Researcher: The target is an immunity protein from Gammaproteobacteria: MIDFKAMIEKERVYDVVSFFAGCTKGIGYPQLDNFFVRYRFNVVSNGELSKVFDEMLRDGVVNFGNKMLVIKGPNWKEPKFVTEKKYGIS

The starting binder is a nanobody: QLQLQESGPGLVKPSETLSLTCTVSGGSVDSSDYYWGWIRQPPGKGLEWIGHINFLDLTKYNPSLENRVTISVDTSKNQFSLKLSSVTAADTAVYYCARGDIDTKTITEESFDYRGQGTLVTVSS

Structure prediction before any mutation:
């Protein structure tokens, strides 16, 4: 079981977004937003999530795929916490 | 009101694949708040966790079964499914589909907050 609460609370917004974009299906932006609302509301309310996401789109780290899912962009890199298999990541 | 309904054949021949579907109503299988799983109870035995899937299609399976189990989601039908290959008489059980909170830390057969009524699957020649 992935500990999403610990991951989202402890990791940089950029690295959390990278994790979700790196999942096989990717993630809908409303689902990504809801995870941050659930565990770390301040980064949503202060505009940090949208700002970081827009920068990641501009920089090619993430992209929109089919059905507007957030997926890997051409400059995507695996976050260190994923490589280290933290939070129950396999 | 959330309802989980198991469906599938009640009789499966040895060496074949057991296939069950869970239809979710009163909620969405695509919700980021939950994971969806399967548990079973062999006759006269306790509950056994089989596995689960979340909205990202991330799966986790009971190690004793993981090489024979596939769980998948069909968001268009609001369903999730179980396939258990190469069945034997030991796989005869009541099978339940279930929902759990995404915040669950430890996975056991008791971690789920809702489950269906169950469906008996008998493996017999």
């Amino acid at each position: 079981m992935i500990d999403f609460k610990a991951m989202i609370e402890k990791e940089r917004v950029y690295d959390v977004v990278s994790f979700f974009a790196g999942c096989t299906k990717g993630i809908g932006y409303p689902q990504l937003d809801n995870f941050f609302v659930r565990y770390r509301f301040n980064v949503v309310s202060n505009g940090e999530l949208s700002k970081v996401f827009d920068e990641m789109l501009r920089d090619g780290v993430v992209n929109f795929g089919n059905k507007m899912l957030v997926i890997k962009g051409p400059n995507w890199k695996e976050p260190k916490f994923v490589t280290e298999k933290k939070y129950g990541i396999s | 009101q959330l309802q989980l309904q198991e469906s599938g054949p009640g009789l499966v021949k040895p060496s074949e694949t057991l296939s069950l579907t869970c239809t979710v109503s009163g909620g969405s299988v695509d919700s980021s708040d939950y994971y969806w799983g399967w548990i079973r109870q062999p006759p006269g035995k306790g509950l056994e966790w089989i596995g689960h899937i979340n909205f990202l299609d991330l799966t986790k399976y009971n190690p004793s079964l993981e090489n024979r189990v596939t769980i998948s989601v069909d968001t268009s039908k609001n369903q999730f499914s179980l396939k258990l290959s190469s069945v034997t008489a030991a796989d005869t059980a009541v099978y339940y589909c279930a929902r759990g909170d995404i915040d669950t830390k430890t996975i056991t057969e008791e971690s789920f907050d809702y489950r269906g009524q169950g469906t008996l699957v008998t493996v017999s020649s």

How does it sit?

Modeller: Binder Asp33, Asp101 and Asp103 form salt bridges with target Arg38. In CDR2, Phe55 and Leu56 cover a largely hydrophobic patch including target Phe4, Phe20, Ile27 and Phe35, while binder Asp57 pairs with target Lys25. Binder Tyr35, His52 and Ile107 gather around target Met1. All structures and outcomes here are predictions, with no experimental measurements behind them.

Researcher: Leu58 in CDR2 grazes target Ile2, and Glu109 in CDR3 has no lasting contact. Do L58I and E109A together make the binder stickier?

Modeller: Yes, it is predicted to be stickier, and this mutant becomes the current lead. Ile58 rests against target Ile2, while Ala109 makes no stable contact. Closer packing may help, but neither swap can be credited alone.

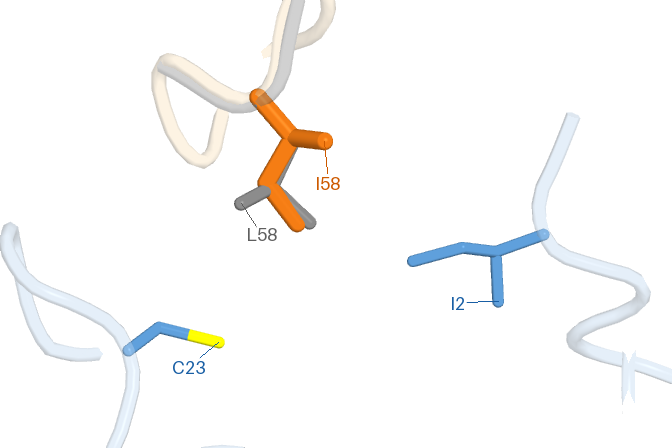
L58I beside target Ile2 and Cys23, with the old side chain gray, the new one orange and target residues blue. Throughout, dashed lines are the polar contacts of just the one model drawn; a bond that most other predictions lack is treated as absent in the text.

Researcher: Asp101 in CDR3 pairs with target Arg38. How does D101W change binding?

Modeller: It erodes predicted binding severely. No reliable pose emerges, plausibly because tryptophan removes the charge and adds considerable bulk.

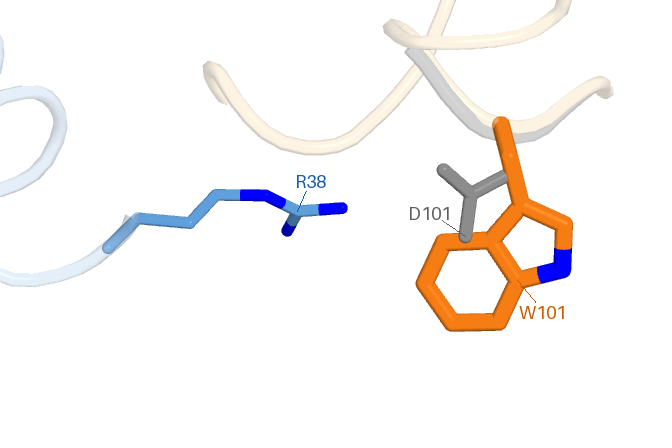
D101W laid onto the earlier pose, beside target Arg38.

Researcher: Would D101E, at that same salt bridge, be a step backward?

Modeller: Yes, modelled binding worsens greatly. Glu101 finds no steady partner, and binder Leu56 loses target Ile27. Charge alone seems insufficient, since an extra methylene may misplace the carboxylate.

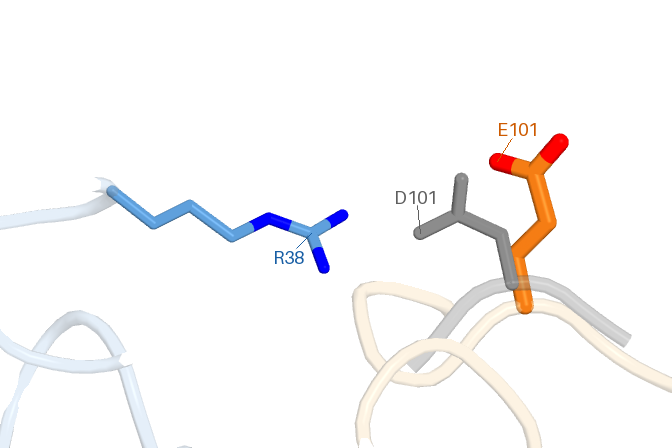
D101E beside target Arg38.

Researcher: Ser32 in CDR1 lies against target Phe35. Does S32T make the binder stickier?

Modeller: Yes, stickier by prediction, so it joins the current lead. Thr32 touches both Gln31 and Phe35 on the target helix, perhaps helped by its added methyl. The salt bridge to target Lys25, which varies between models, shifts from binder Asp30 back to Asp57.

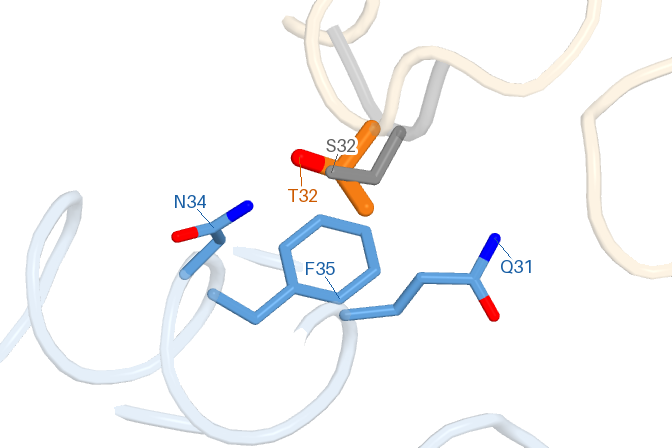
S32T beside target Gln31, Asn34 and Phe35.

Researcher: Asp103 in CDR3 pairs with target Arg38, and both hydrogen-bonds to and leans on target Tyr39. What does D103W do to binding?

Modeller: It sharply erodes computed binding, leaving no trustworthy pose. An indole probably cannot replace a small carboxylate serving two partners.

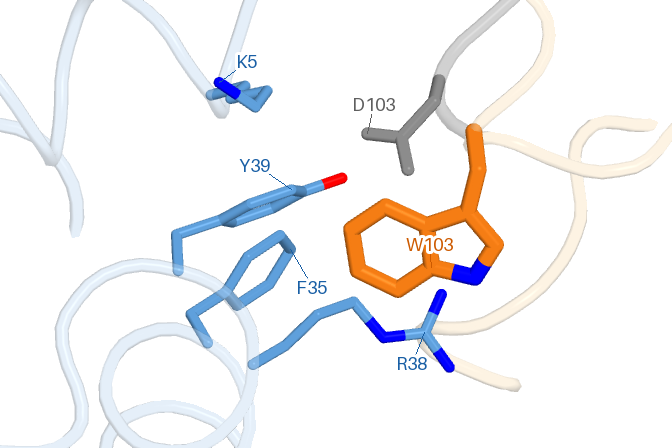
D103W among target Lys5, Phe35, Arg38 and Tyr39.

Researcher: Would D103Y, replacing that same partner of target Arg38 and Tyr39, set us back?

Modeller: Yes, predicted binding is far worse, and the placement is uncertain. Tyrosine can hydrogen-bond, but that apparently cannot make up for aspartate's charge and compactness.

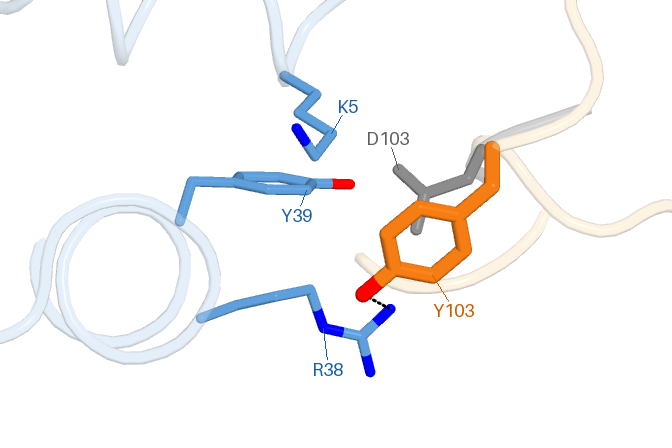
D103Y near target Lys5, Arg38 and Tyr39.

Researcher: Leu56 in CDR2 nestles among target Phe4, Phe20 and Ile27. Is the L56F mutant stickier?

Modeller: No, it is expected to be much less sticky. There is no dependable pose to inspect, but the rigid ring may fit this patch less well than leucine.

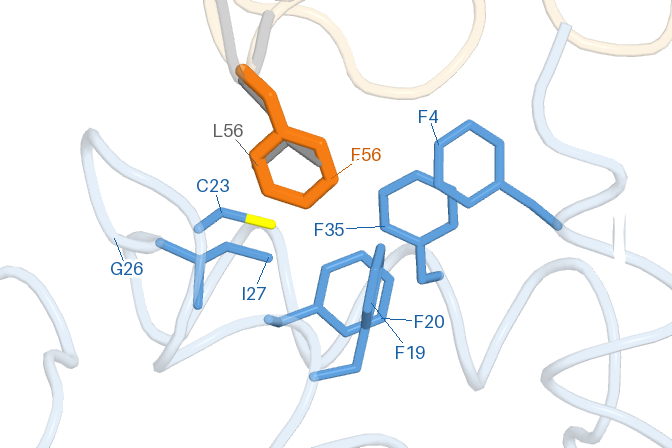
L56F among target Phe4, Phe19, Phe20, Cys23, Gly26, Ile27 and Phe35.

Researcher: Asn54 in CDR2 brushes target Phe4, and binder Asp101 bridges to target Arg38. How do N54I and D101Y together change binding?

Modeller: They erode modelled binding heavily, and the mutant has no convincing pose. Losing Asp101 could suffice, judging by the earlier swaps there, so the effect of N54I remains unknown.

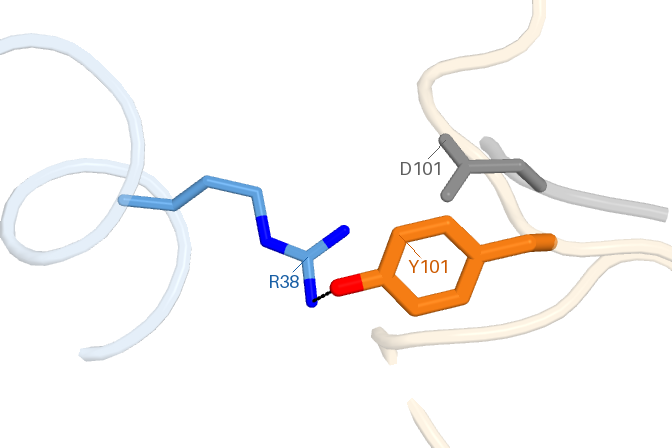
D101Y beside target Arg38.

Researcher: Gly100 in CDR3 has no regular target contact. Would G100A be a step backward?

Modeller: Yes, predicted binding worsens. Ala100 also lacks a partner, though binder Lys105 gains a salt bridge to target Asp3. The contacts don't explain the loss; perhaps the loop needs glycine's backbone freedom.

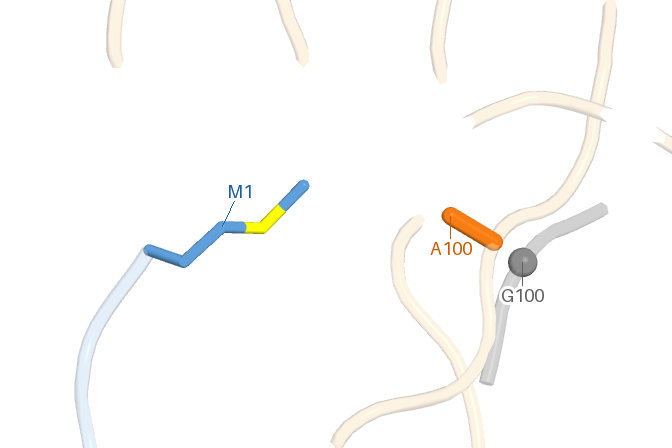
G100A with target Met1.

Researcher: Back to binder Leu56, against target Phe4, Phe20 and Ile27. Does L56D make the binder stickier?

Modeller: No, far less sticky in the prediction, with no settled pose. Burying a carboxylate among hydrophobic side chains likely costs too much.

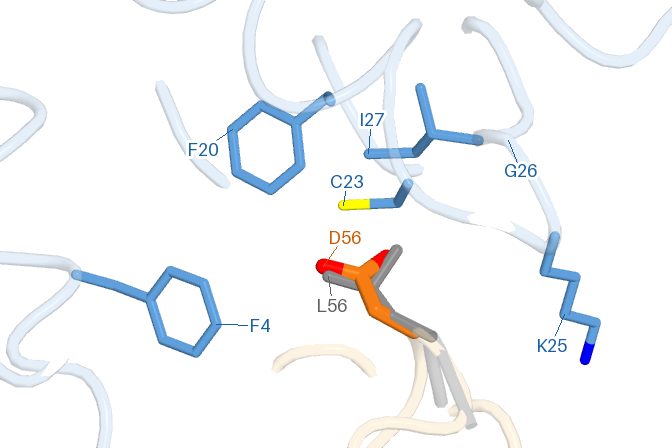
L56D laid onto the earlier pose, among target Phe4, Phe20, Cys23, Lys25, Gly26 and Ile27.

Researcher: Binder Thr32 touches target Gln31 and Phe35, while binder Asp103 holds target Arg38 and Tyr39. What do T32S and D103T do together?

Modeller: They erode computed binding greatly, and no clear pose results. One undoes a favorable swap and the other removes an acid from beside target Arg38. Both may contribute, but their shares cannot be separated.

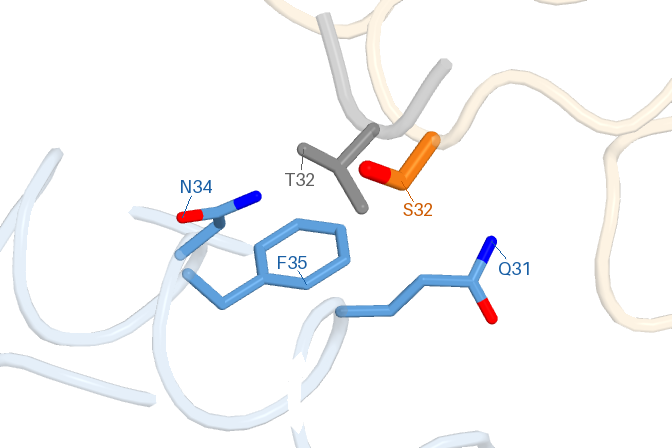
T32S beside target Gln31, Asn34 and Phe35.

Researcher: In the current lead, Ile58 only skims target Ile2. Would I58Y be a setback?

Modeller: Yes, predicted binding falls steeply. Yet Tyr58 packs against target Ile2, and binder Leu56 gains target Cys23. Those contacts don't account for the drop, though the ring's bulk might.

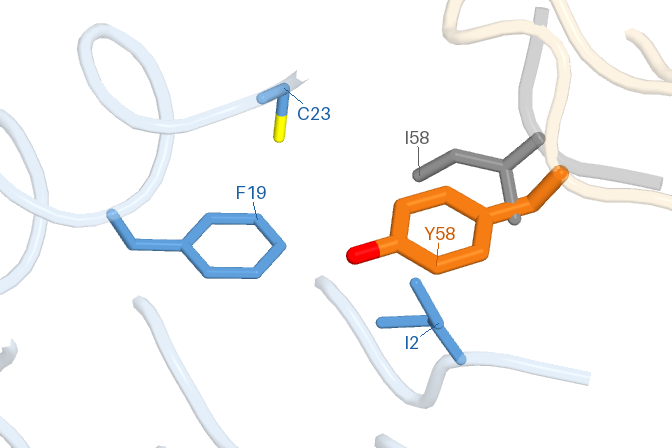
I58Y near target Ile2, Phe19 and Cys23.

Researcher: Returning to binder Asp101 and its bridge to target Arg38, does D101Q give a stickier mutant?

Modeller: No, it is modelled as much less sticky. Gln101 holds no steady contact. Binder Asp103 loses its bridge to target Arg38 and its packing against target Tyr39, and binder Asp57 loses its bridge to target Lys25. New hydrogen bonds from binder Thr32 to target Arg38 don't compensate. This suggests Asp101 helps organize the wider interface.

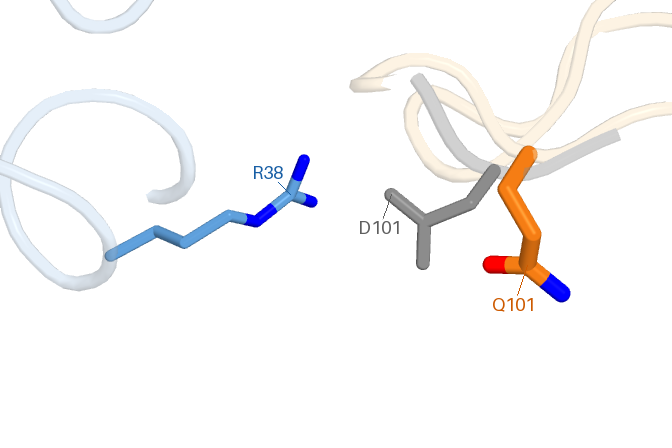
D101Q beside target Arg38.

Researcher: Lys105 in CDR3 now makes only glancing contact with target Met1 and Asp3. How does K105P affect binding?

Modeller: It erodes predicted binding. Pro105 just brushes target Met1, and binder Ile107 loses its packing there. Proline may bend the loop unfavorably.

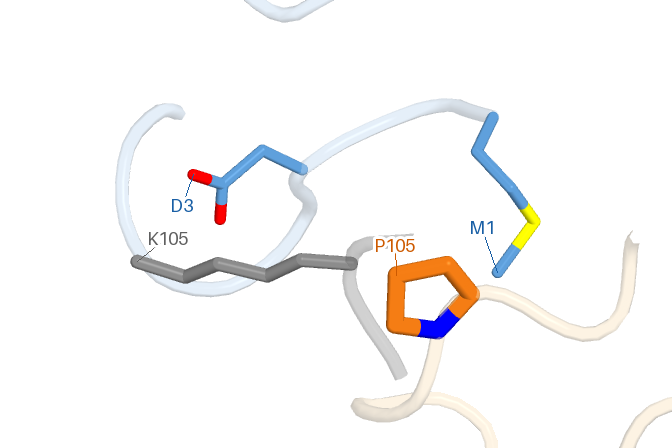
K105P near target Met1 and Asp3.

Researcher: Asp57 in CDR2 lies along target Lys25 and pairs with its charge. Would D57Y be a step backward?

Modeller: Yes, expected binding worsens. Tyr57 still lies along that lysine but cannot form the salt bridge, which is the likely cost. Binder His52 also loses target Met1.

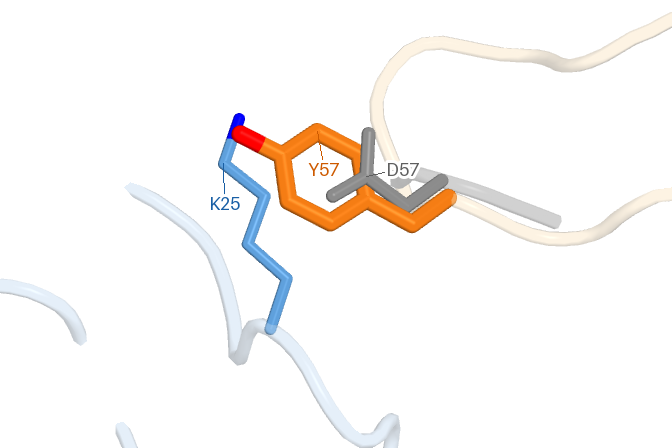
D57Y beside target Lys25.

Researcher: Phe55 in CDR2 covers target Ile27, Gln31 and Phe35. Does F55T make the binder stickier?

Modeller: Yes, it is predicted to be stickier, and the swap enters the current lead. Thr55 keeps target Phe35 and adds a backbone hydrogen bond with target Lys25. Binder Asp30 trades its backbone hydrogen bond with target Gln31 for a bridge to that lysine. Binder Thr32 gains target Asn34, and binder Ile102 gains target Arg38. The smaller side chain may let the loops settle closer.

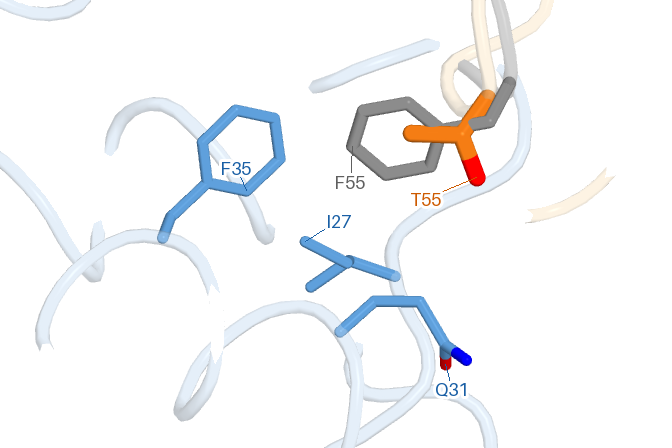
F55T beside target Ile27, Gln31 and Phe35.

Researcher: With Thr55 next door, binder Leu56 still contacts target Phe4, Phe20 and Ile27. How does L56F change binding now?

Modeller: Again, it erodes modelled binding severely. Phe56 touches target Phe20, Cys23, Ile27 and Phe35, but loses Phe4. Binder Asp30 returns from target Lys25 to Gln31, binder Thr32 loses target Asn34, and binder Thr55 loses its hydrogen bond, although binder Ile58 regains target Ile2. The ring seems to fit only by shifting its neighbors.

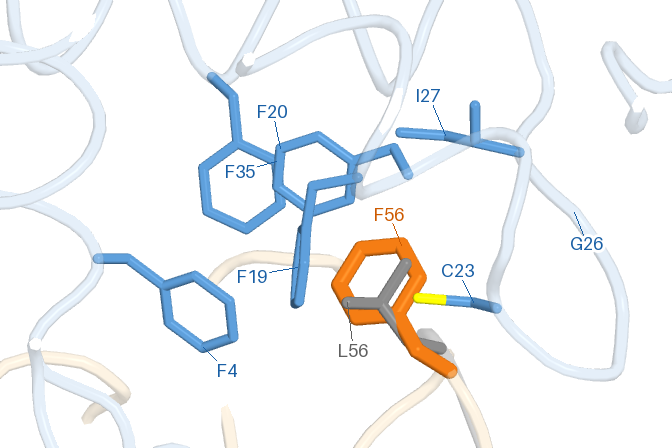
L56F among target Phe4, Phe19, Phe20, Cys23, Gly26, Ile27 and Phe35.

Researcher: Which design comes out best overall?

Modeller: The one carrying S32T, F55T, L58I and E109A. It is predicted to bind far better than the start, with moderate confidence in its interface. Its sequence is: QLQLQESGPGLVKPSETLSLTCTVSGGSVDSTDYYWGWIRQPPGKGLEWIGHINTLDITKYNPSLENRVTISVDTSKNQFSLKLSSVTAADTAVYYCARGDIDTKTITAESFDYRGQGTLVTVSS

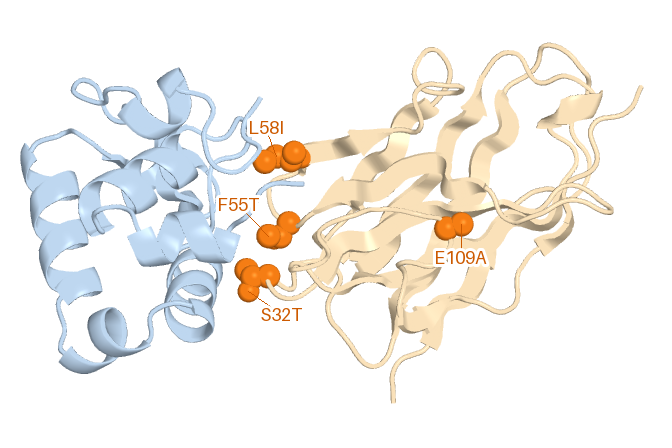
The final complex, with the target pale blue, the binder pale orange and side chains that differ from the start as orange spheres.

Researcher: So what does this target want from a binder?

Modeller: The predictions favor aspartates at binder positions 101 and 103, joining Asp33 around target Arg38, and leucine at 56 against target Phe4, Phe20 and Ile27. They also favor compact threonines at binder positions 32 and 55 beside target Phe35, and an acid at 57 for target Lys25. Isoleucine suits binder position 58, though its benefit is never separated from E109A.

On the binder, they argue against aromatics at 56, 57, 58, 101 or 103, an acid at 56, and even glutamate or glutamine at 101. They also disfavor alanine at 100 and proline at 105, probably because CDR3's shape matters even where it scarcely meets the target.